Biochemist: The target is a plasmid stabilization system protein, or possibly one domain of it, and the binder is a nanobody.

The target sequence is: MAYKFTFTRRFQKHFKTLTAHEKNQLMKKLELLSQNPTHPSLRTKHIQGTDRLYECSVNMDIRIIWYYEGNTMIILVDVGHHDILKQF

The starting nanobody is: EVQLVESGGGLVQPGRSLTLSCAASGFTFGGNVMGWYRQAPGKQRELVAAIDSRSIYYADSVKGRFTISRDNAKNSIYLQMNSLRPEDTALYYCAAFEMSANSFNMYWGQGTQVTVSS

Computed backbone of the complex, before any changes:
């Protein structure tokens, strides 16, 4: 079963600032994340120093910050250039 | 009930031009992005061009030859393809994305064939 998503206001705000190319790349990665969060191409990693936050890669520069909510939901916290990790 | 309908494909000689059209219904402007993808025989589907309210993207292989445009009143996007080459031969798909707090959706058309051959 694919995970359902909830997008935070922070994620939605930063999504709007992405270029059309970055938005297309993100949408392809979100489809994959919903099907298989551990797929190798996502390069999923637990964010050290946090309880339950994960990161995965859209491309070389763009990261998705997210966490599991129960068995069926993923909460999308933020998206942006990899230096957003400094805030976590 | 979002539908994307492509048209304008065909068989043309190298160096000629075509214009592809994609009409969208059940889908409205917002934070959305639309684009053209293509899939050549034996290859993966690739993004050719994309457009939203703020930016336009072209793949390097088509930059300078292809132009994407959007007509918000007709809820349509276009791809003007100039100086066509045999390697542009592919099935061309219109795609659209939308996102809300509780969902994201990606919509695809059925595709229109472009064949560039002498």
């Amino acid at each position: 079963m694919a995970y359902k998503f909830t997008f935070t206001r922070r994620f939605q705000k930063h999504f709007k600032t992405l270029t059309a190319h970055e938005k297309n790349q993100l949408m392809k990665k979100l489809e994959l994340l919903s099907q298989n969060p551990t797929h190798p191409s996502l390069r999923t990693k637990h964010i050290q120093g946090t309880d339950r936050l994960y990161e995965c890669s859209v491309n070389m520069d763009i990261r998705i910050i997210w966490y599991y909510e129960g068995n069926t939901m993923i909460i999308l916290v933020d998206v942006g250039h990899h230096d957003i990790l400094k805030q976590f | 009930e979002v539908q994307l309908v492509e048209s304008g494909g065909g068989l043309v000689q190298p160096g000629r031009s075509l214009t592809l059209s994609c009409a969208a219904s059940g889908f409205t402007f917002g934070g959305n992005v639309m684009g053209w993808y293509r899939q050549a025989p034996g290859k993966q589907r690739e993004l050719v061009a994309a457009i939203d309210s703020r930016s336009i993207y072209y793949a390097d292989s088509v930059k300078g030859r292809f132009t994407i445009s959007r007509d918000n009143a007709k809820n349509s996007i276009y791809l003007q393809m100039n100086s066509l080459r045999p390697e542009d031969t592919a099935l061309y798909y219109c795609a659209a994305f939308e996102m809300s707090a509780n969902s994201f959706n990606m919509y695809w058309g059925q595709g229109t064939q472009v064949t560039v051959s002498s």

Where is the site?

Structural biologist: It spans a strand, K4 to F7, and a helical region, F11 to E31, on the target. Numbering is sequential along each chain, with no antibody scheme. All structures and outcomes here are computed rather than measured.

Biochemist: What happens to the nanobody with A to Y at position 50, Y to F at position 57 and S to Y at position 100?

Structural biologist: Predicted binding is much weaker. In CDR2, A50 rests against target A20, and Y57 against target H21. Tyrosine may crowd position 50, but the mutant cannot be placed reliably.

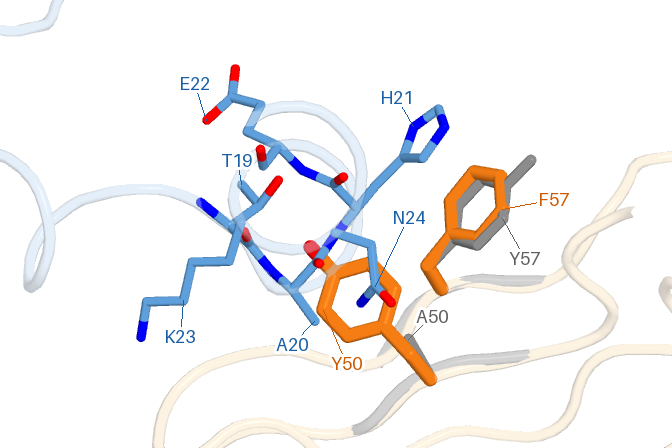
Edits A to Y at position 50 and Y to F at position 57, overlaid on the parent pose near target A20 and H21, with old side chains gray, new ones orange and target residues blue. Here and below, any dashes link polar atoms that lie close in one sampled model; the text counts only contacts that most of the models share.

Biochemist: And G to Y at position 31, Y to V at position 57 and N to H at position 102?

Structural biologist: These are predicted to be very damaging, leaving no dependable pose. Binder G31 and N102 only graze the target. Valine might cover target H21 less well than the Y57 ring, though any of the edits could be responsible.

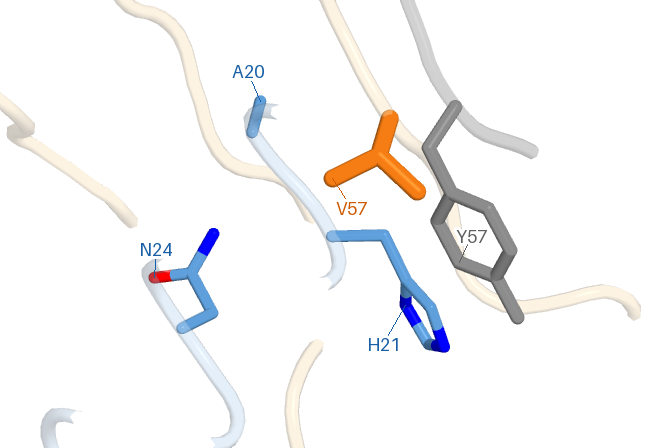
Y to V at position 57, near target A20, H21 and N24.

Biochemist: What about D to S at position 52 alone?

Structural biologist: Predicted binding is far weaker. In CDR2, D52 touches target A20 and forms a salt bridge with target K23. The mutant's placement is uncertain, but neutral serine cannot supply that charge pairing, a likely cause.

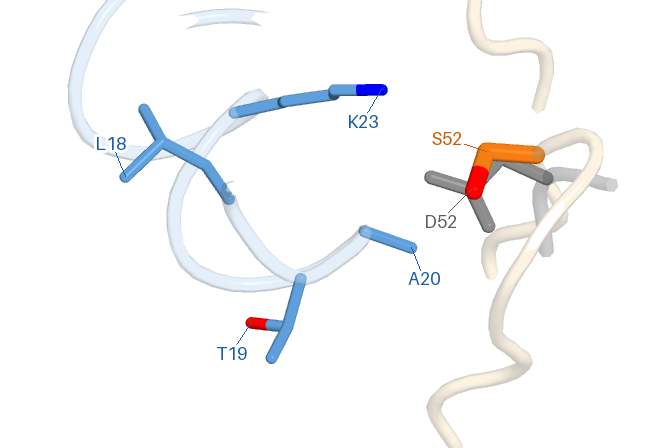
D to S at position 52, beside target A20 and K23.

Biochemist: How about S to T at position 55, F to I at position 97 and N to G at position 102?

Structural biologist: Predicted binding is stronger, and this mutant becomes the parent sequence. Binder T55 keeps serine's hydrogen bond to the target's A20 backbone and adds packing against target T19. In CDR3, I97 reaches target F15 and K23 as well as M27, phenylalanine's partner, while position 102 stays peripheral. The added packing may outweigh a lost backbone bond between binder A101 and target F7, though no edit is isolated.

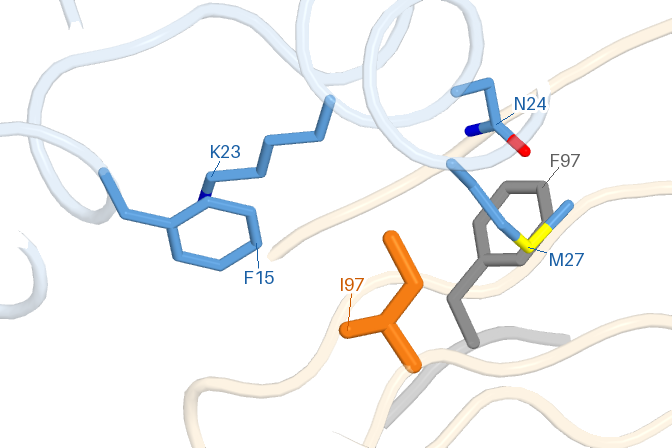
F to I at position 97, among target F15, K23 and M27.

Biochemist: What of V to Q at position 33, A to F at position 96 and M to Y at position 106?

Structural biologist: They are predicted to be severely damaging, with no trustworthy pose. Binder V33 ordinarily meets target A20 and K23, A96 skims target M27, and M106 lies against target F5, M27, L30 and E31. The larger replacements may not fit.

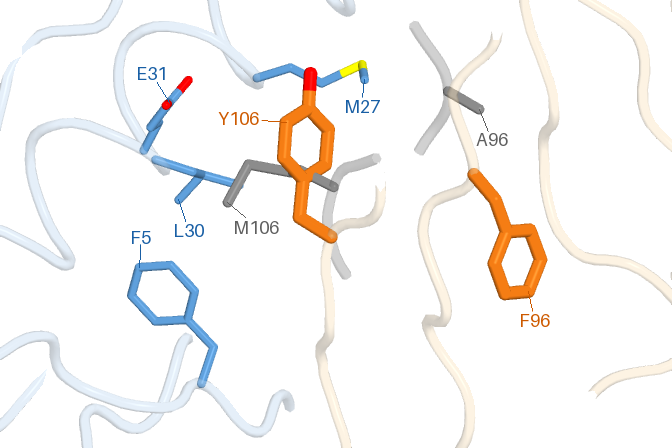
M to Y at position 106 and A to F at position 96, near target F5, M27 and L30.

Biochemist: And D to S at position 52 in this parent sequence?

Structural biologist: Predicted binding is weaker. Serine still touches target A20, but the salt bridge to target K23 disappears, as do binder R54's hydrogen bonds to the target's T17 and L18 backbone. Aspartate may help hold CDR2 in place.

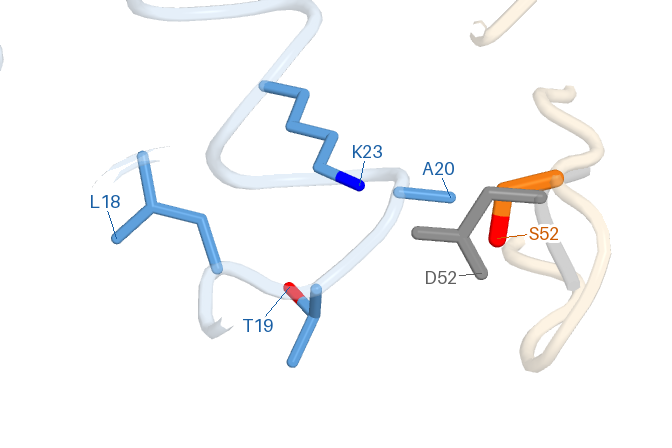
D to S at position 52, with target L18, A20 and K23.

Biochemist: What follows from G to A at position 35, A to Y at position 50 and R to S at position 54?

Structural biologist: Much weaker predicted binding, without a reliable pose. Binder R54 hydrogen-bonds to the target backbone at K16, T17 and L18, which serine is probably too short to span. Crowding at position 50 is another candidate.

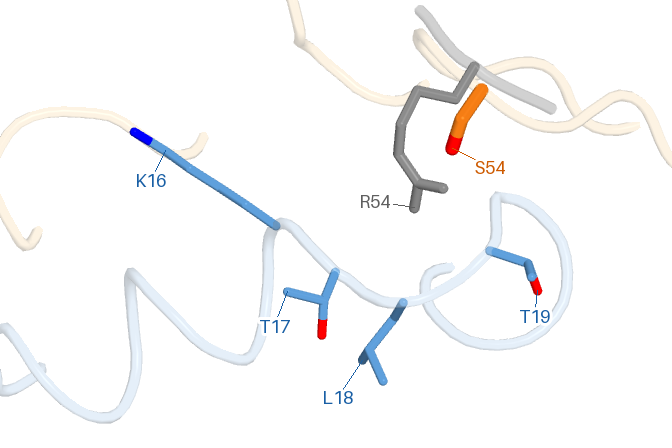
R to S at position 54, overlaid on the parent pose near target K16, T17 and L18.

Biochemist: What about F to I at position 29, M to L at position 34 and S to R at position 103?

Structural biologist: Together they are predicted to be advantageous, and all enter the parent sequence. The CDR1 positions, 29 and 34, have little or no target contact before or after. Binder S103 brushed the target strand, whereas R103 lies against target K4 despite their like charges, and framework Y37 gains contact with target K28. These contacts do not clearly explain the gain.

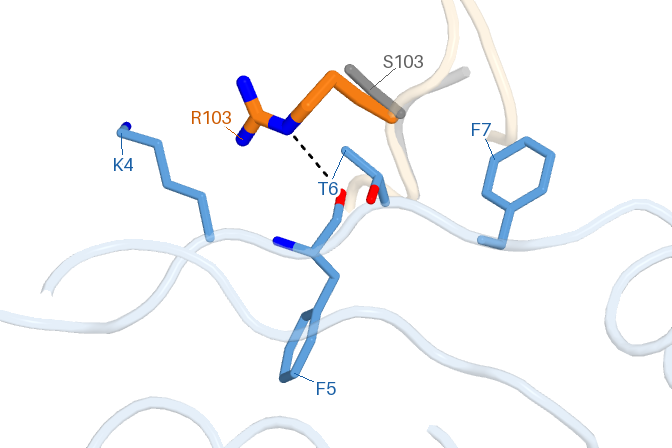
S to R at position 103, along target K4 to F7.

Biochemist: And I to Y at position 51, I to Y at position 97 and F to A at position 104?

Structural biologist: This mutant has weaker predicted binding. Binder F104 nestles among target F11, F15, L30 and L76, while alanine packs only against target F5, probably leaving a hydrophobic hollow unfilled. Position 97 also loses target K23, and position 51 remains marginal.

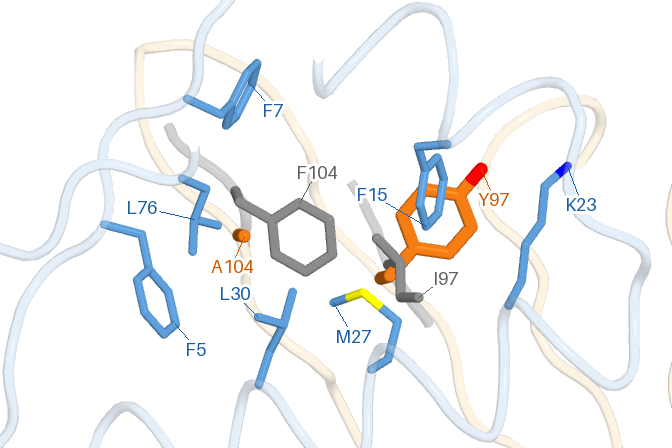
F to A at position 104 and I to Y at position 97, among target F5, F15, M27 and L30.

Biochemist: How do A to L at position 50, T to H at position 55 and M to F at position 99 fare?

Structural biologist: Predicted binding is far weaker, and the pose is unresolved. Binder M99 fits among target F7, F11, Q12 and F15, where a rigid ring may adapt poorly. The other edits add bulk near target A20, which could also interfere.

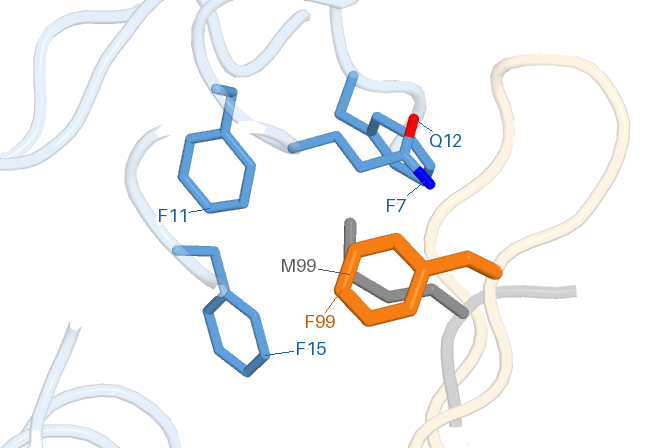
M to F at position 99, among target F7, F11, Q12 and F15.

Biochemist: What about R to I at position 54, I to L at position 97 and G to S at position 102?

Structural biologist: The combination is predicted to be highly damaging. Isoleucine's side chain cannot donate hydrogen bonds, and position 54 lets go of the target backbone. Binder L97 keeps target F15 and M27 but loses K23, while binder S102 makes scant contact. Binder F104 also loses its backbone bond to target F5, so several losses may contribute.

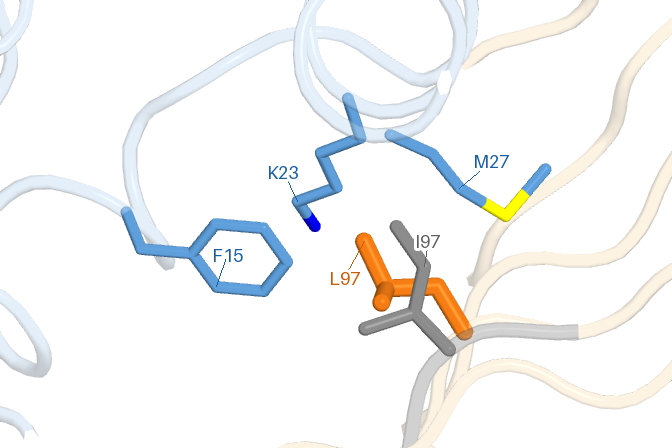
I to L at position 97, near target F15, K23 and M27.

Biochemist: And T to R at position 55 by itself?

Structural biologist: Predicted binding is weaker. Arginine retains contact with target T19 but gives up the hydrogen bond to the target's A20 backbone, suggesting that a short hydroxyl side chain suits this spot.

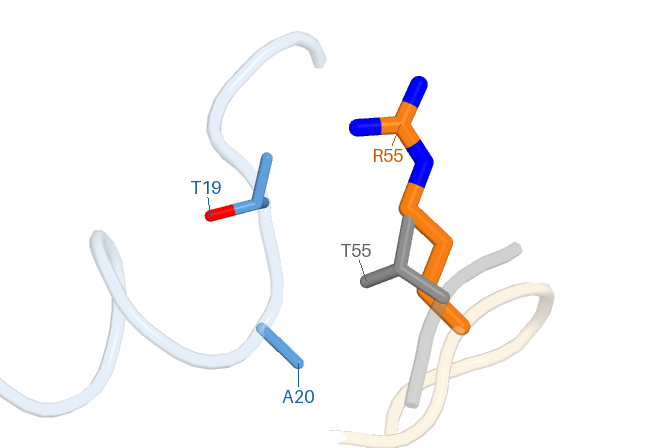
T to R at position 55, beside target T19 and A20.

Biochemist: What does F to L at position 104 do?

Structural biologist: It makes predicted binding stronger and joins the parent sequence. Leucine keeps the backbone bond to target F5 and the packing with target F11 and L30, while trading target F15 and L76 for F5 and F7. A smaller, branched hydrophobe seems to sit better against the strand.

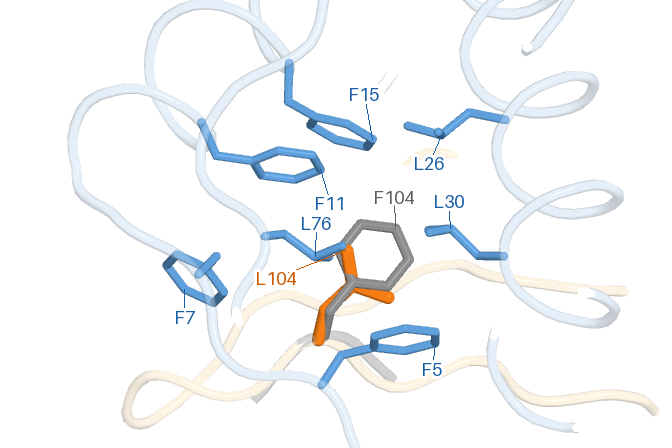
F to L at position 104, among target F5, F7, F11 and L30.

Biochemist: How about L to V at position 34, D to A at position 52 and R to K at position 103?

Structural biologist: Predicted binding is much weaker. Binder A52 cannot form the salt bridge to target K23, and binder R54 loses bonds to target K16 and T17, echoing the serine mutant. Binder K103 also loses arginine's contact with target M73, which may contribute. Position 34 hardly engages either way.

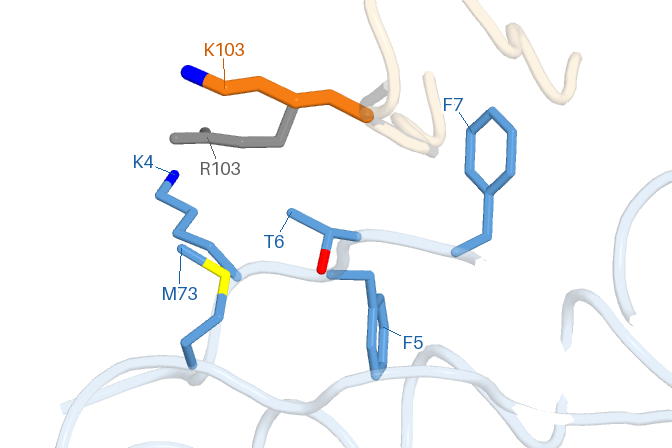
R to K at position 103, near target K4 and M73.

Biochemist: And V to A at position 33, T to S at position 55 and M to L at position 106?

Structural biologist: These are predicted to be tolerated, with little change, so the parent sequence stays. Binder A33 keeps target K23, S55 keeps the backbone hydrogen bond, and L106 keeps target M27, L30 and E31. Their lost packing with target A20, T19 and F5, respectively, seems dispensable or offset by gains elsewhere.

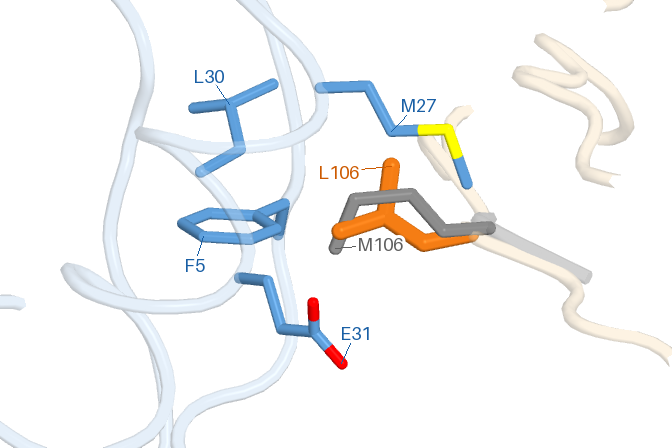
M to L at position 106, beside target F5, M27, L30 and E31.

Biochemist: What of I to R at position 97, R to S at position 103 and Y to R at position 107?

Structural biologist: Predicted binding is far weaker, and no convincing pose emerges. Binder I97 contacts target F15 and M27, and Y107 grazes that same methionine. Charges may be unwelcome on this greasy surface, though the edit at position 103 could also matter.

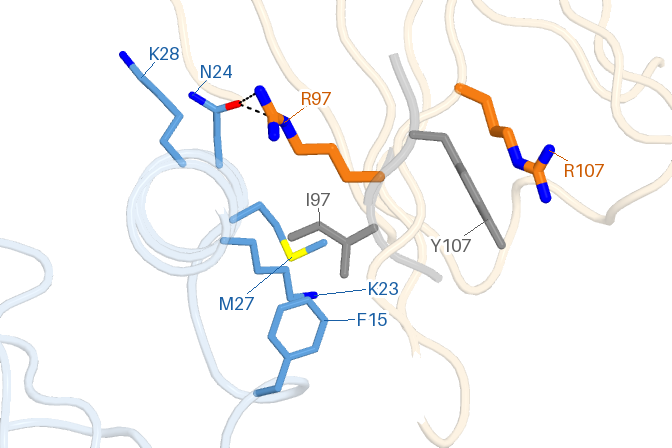
I to R at position 97 and Y to R at position 107, near target F15 and M27.

Biochemist: What about L to R at position 104?

Structural biologist: That edit alone is predicted to be very damaging. The mutant has no reliable placement, plausibly because leucine's surroundings, target F5, F7, F11 and L30, offer a buried charge little compensation.

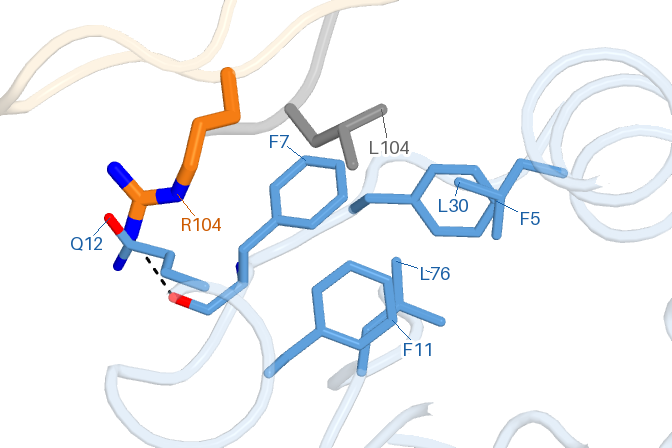
L to R at position 104, among target F5, F7, F11 and L30.

Biochemist: And V to M at position 33, A to Y at position 50 and I to W at position 97?

Structural biologist: Predicted binding is much weaker, and the pose shifts. Binder Y50 gains a hydrogen bond to the target's A20 backbone, but M33 leaves target A20 and K23 for M27, W97 loses target F15, and framework Y37 loses target N24. The combined bulk probably displaces the nanobody.

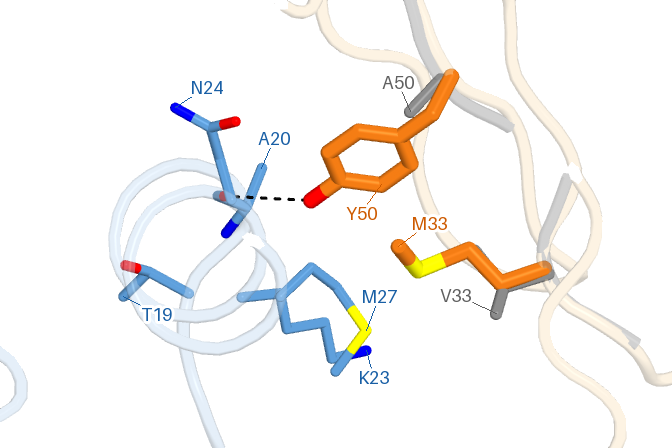
A to Y at position 50 and V to M at position 33, with the parent overlaid on the new pose near target A20, N24 and M27.

Biochemist: How do A to G at position 50, G to D at position 102 and R to T at position 103 fare?

Structural biologist: Predicted binding is essentially unchanged, and the parent sequence is kept. Binder G50 loosens contact with target A20 and T103 loses target M73, while D102 gains a backbone-to-backbone bond with target F7. These effects may cancel.

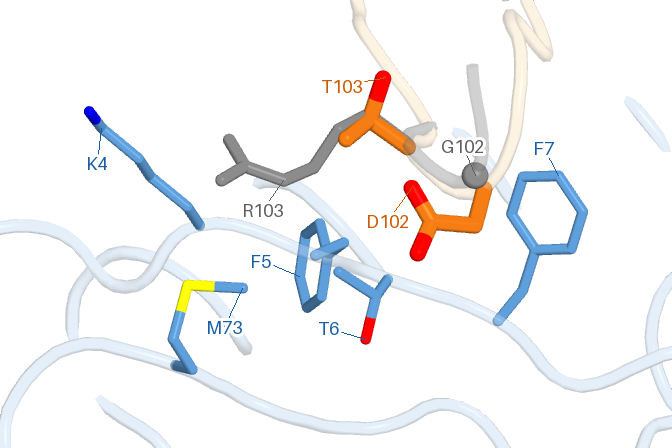
R to T at position 103 and G to D at position 102, near target K4, F7 and M73.

Biochemist: Which design is best overall?

Structural biologist: The parent sequence carrying I29, L34, T55, I97, G102, R103 and L104, whose predicted binding is far stronger than the starting nanobody's.

Its sequence is: EVQLVESGGGLVQPGRSLTLSCAASGFTIGGNVLGWYRQAPGKQRELVAAIDSRTIYYADSVKGRFTISRDNAKNSIYLQMNSLRPEDTALYYCAAIEMSAGRLNMYWGQGTQVTVSS

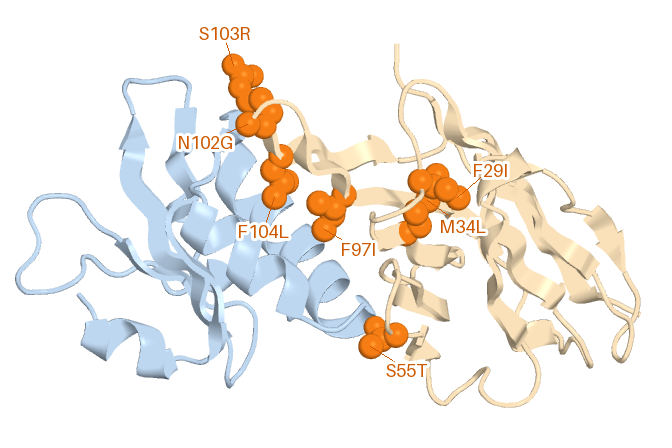
The final complex, with the target pale blue, the binder pale orange and side chains that differ from the start as orange spheres.

Biochemist: What does this target want from a binder?

Structural biologist: The predictions favor medium-sized hydrophobic side chains in CDR3, namely I97, M99, L104 and methionine or leucine at 106, covering target F5, F7, F11, F15, M27 and L30. In CDR2 they favor aspartate at 52 for target K23, with arginine at 54 and threonine or serine at 55 to bond with the target backbone. Framework Y37 and W108, never edited, hydrogen-bond to target N24 and E31, respectively.

Single edits argue against removing the binder's charge at 52 or putting arginine at 55 or 104. Bulk at 50, large or charged residues at 97 and loss of R54 also look unfavorable, although that evidence comes only from combined edits.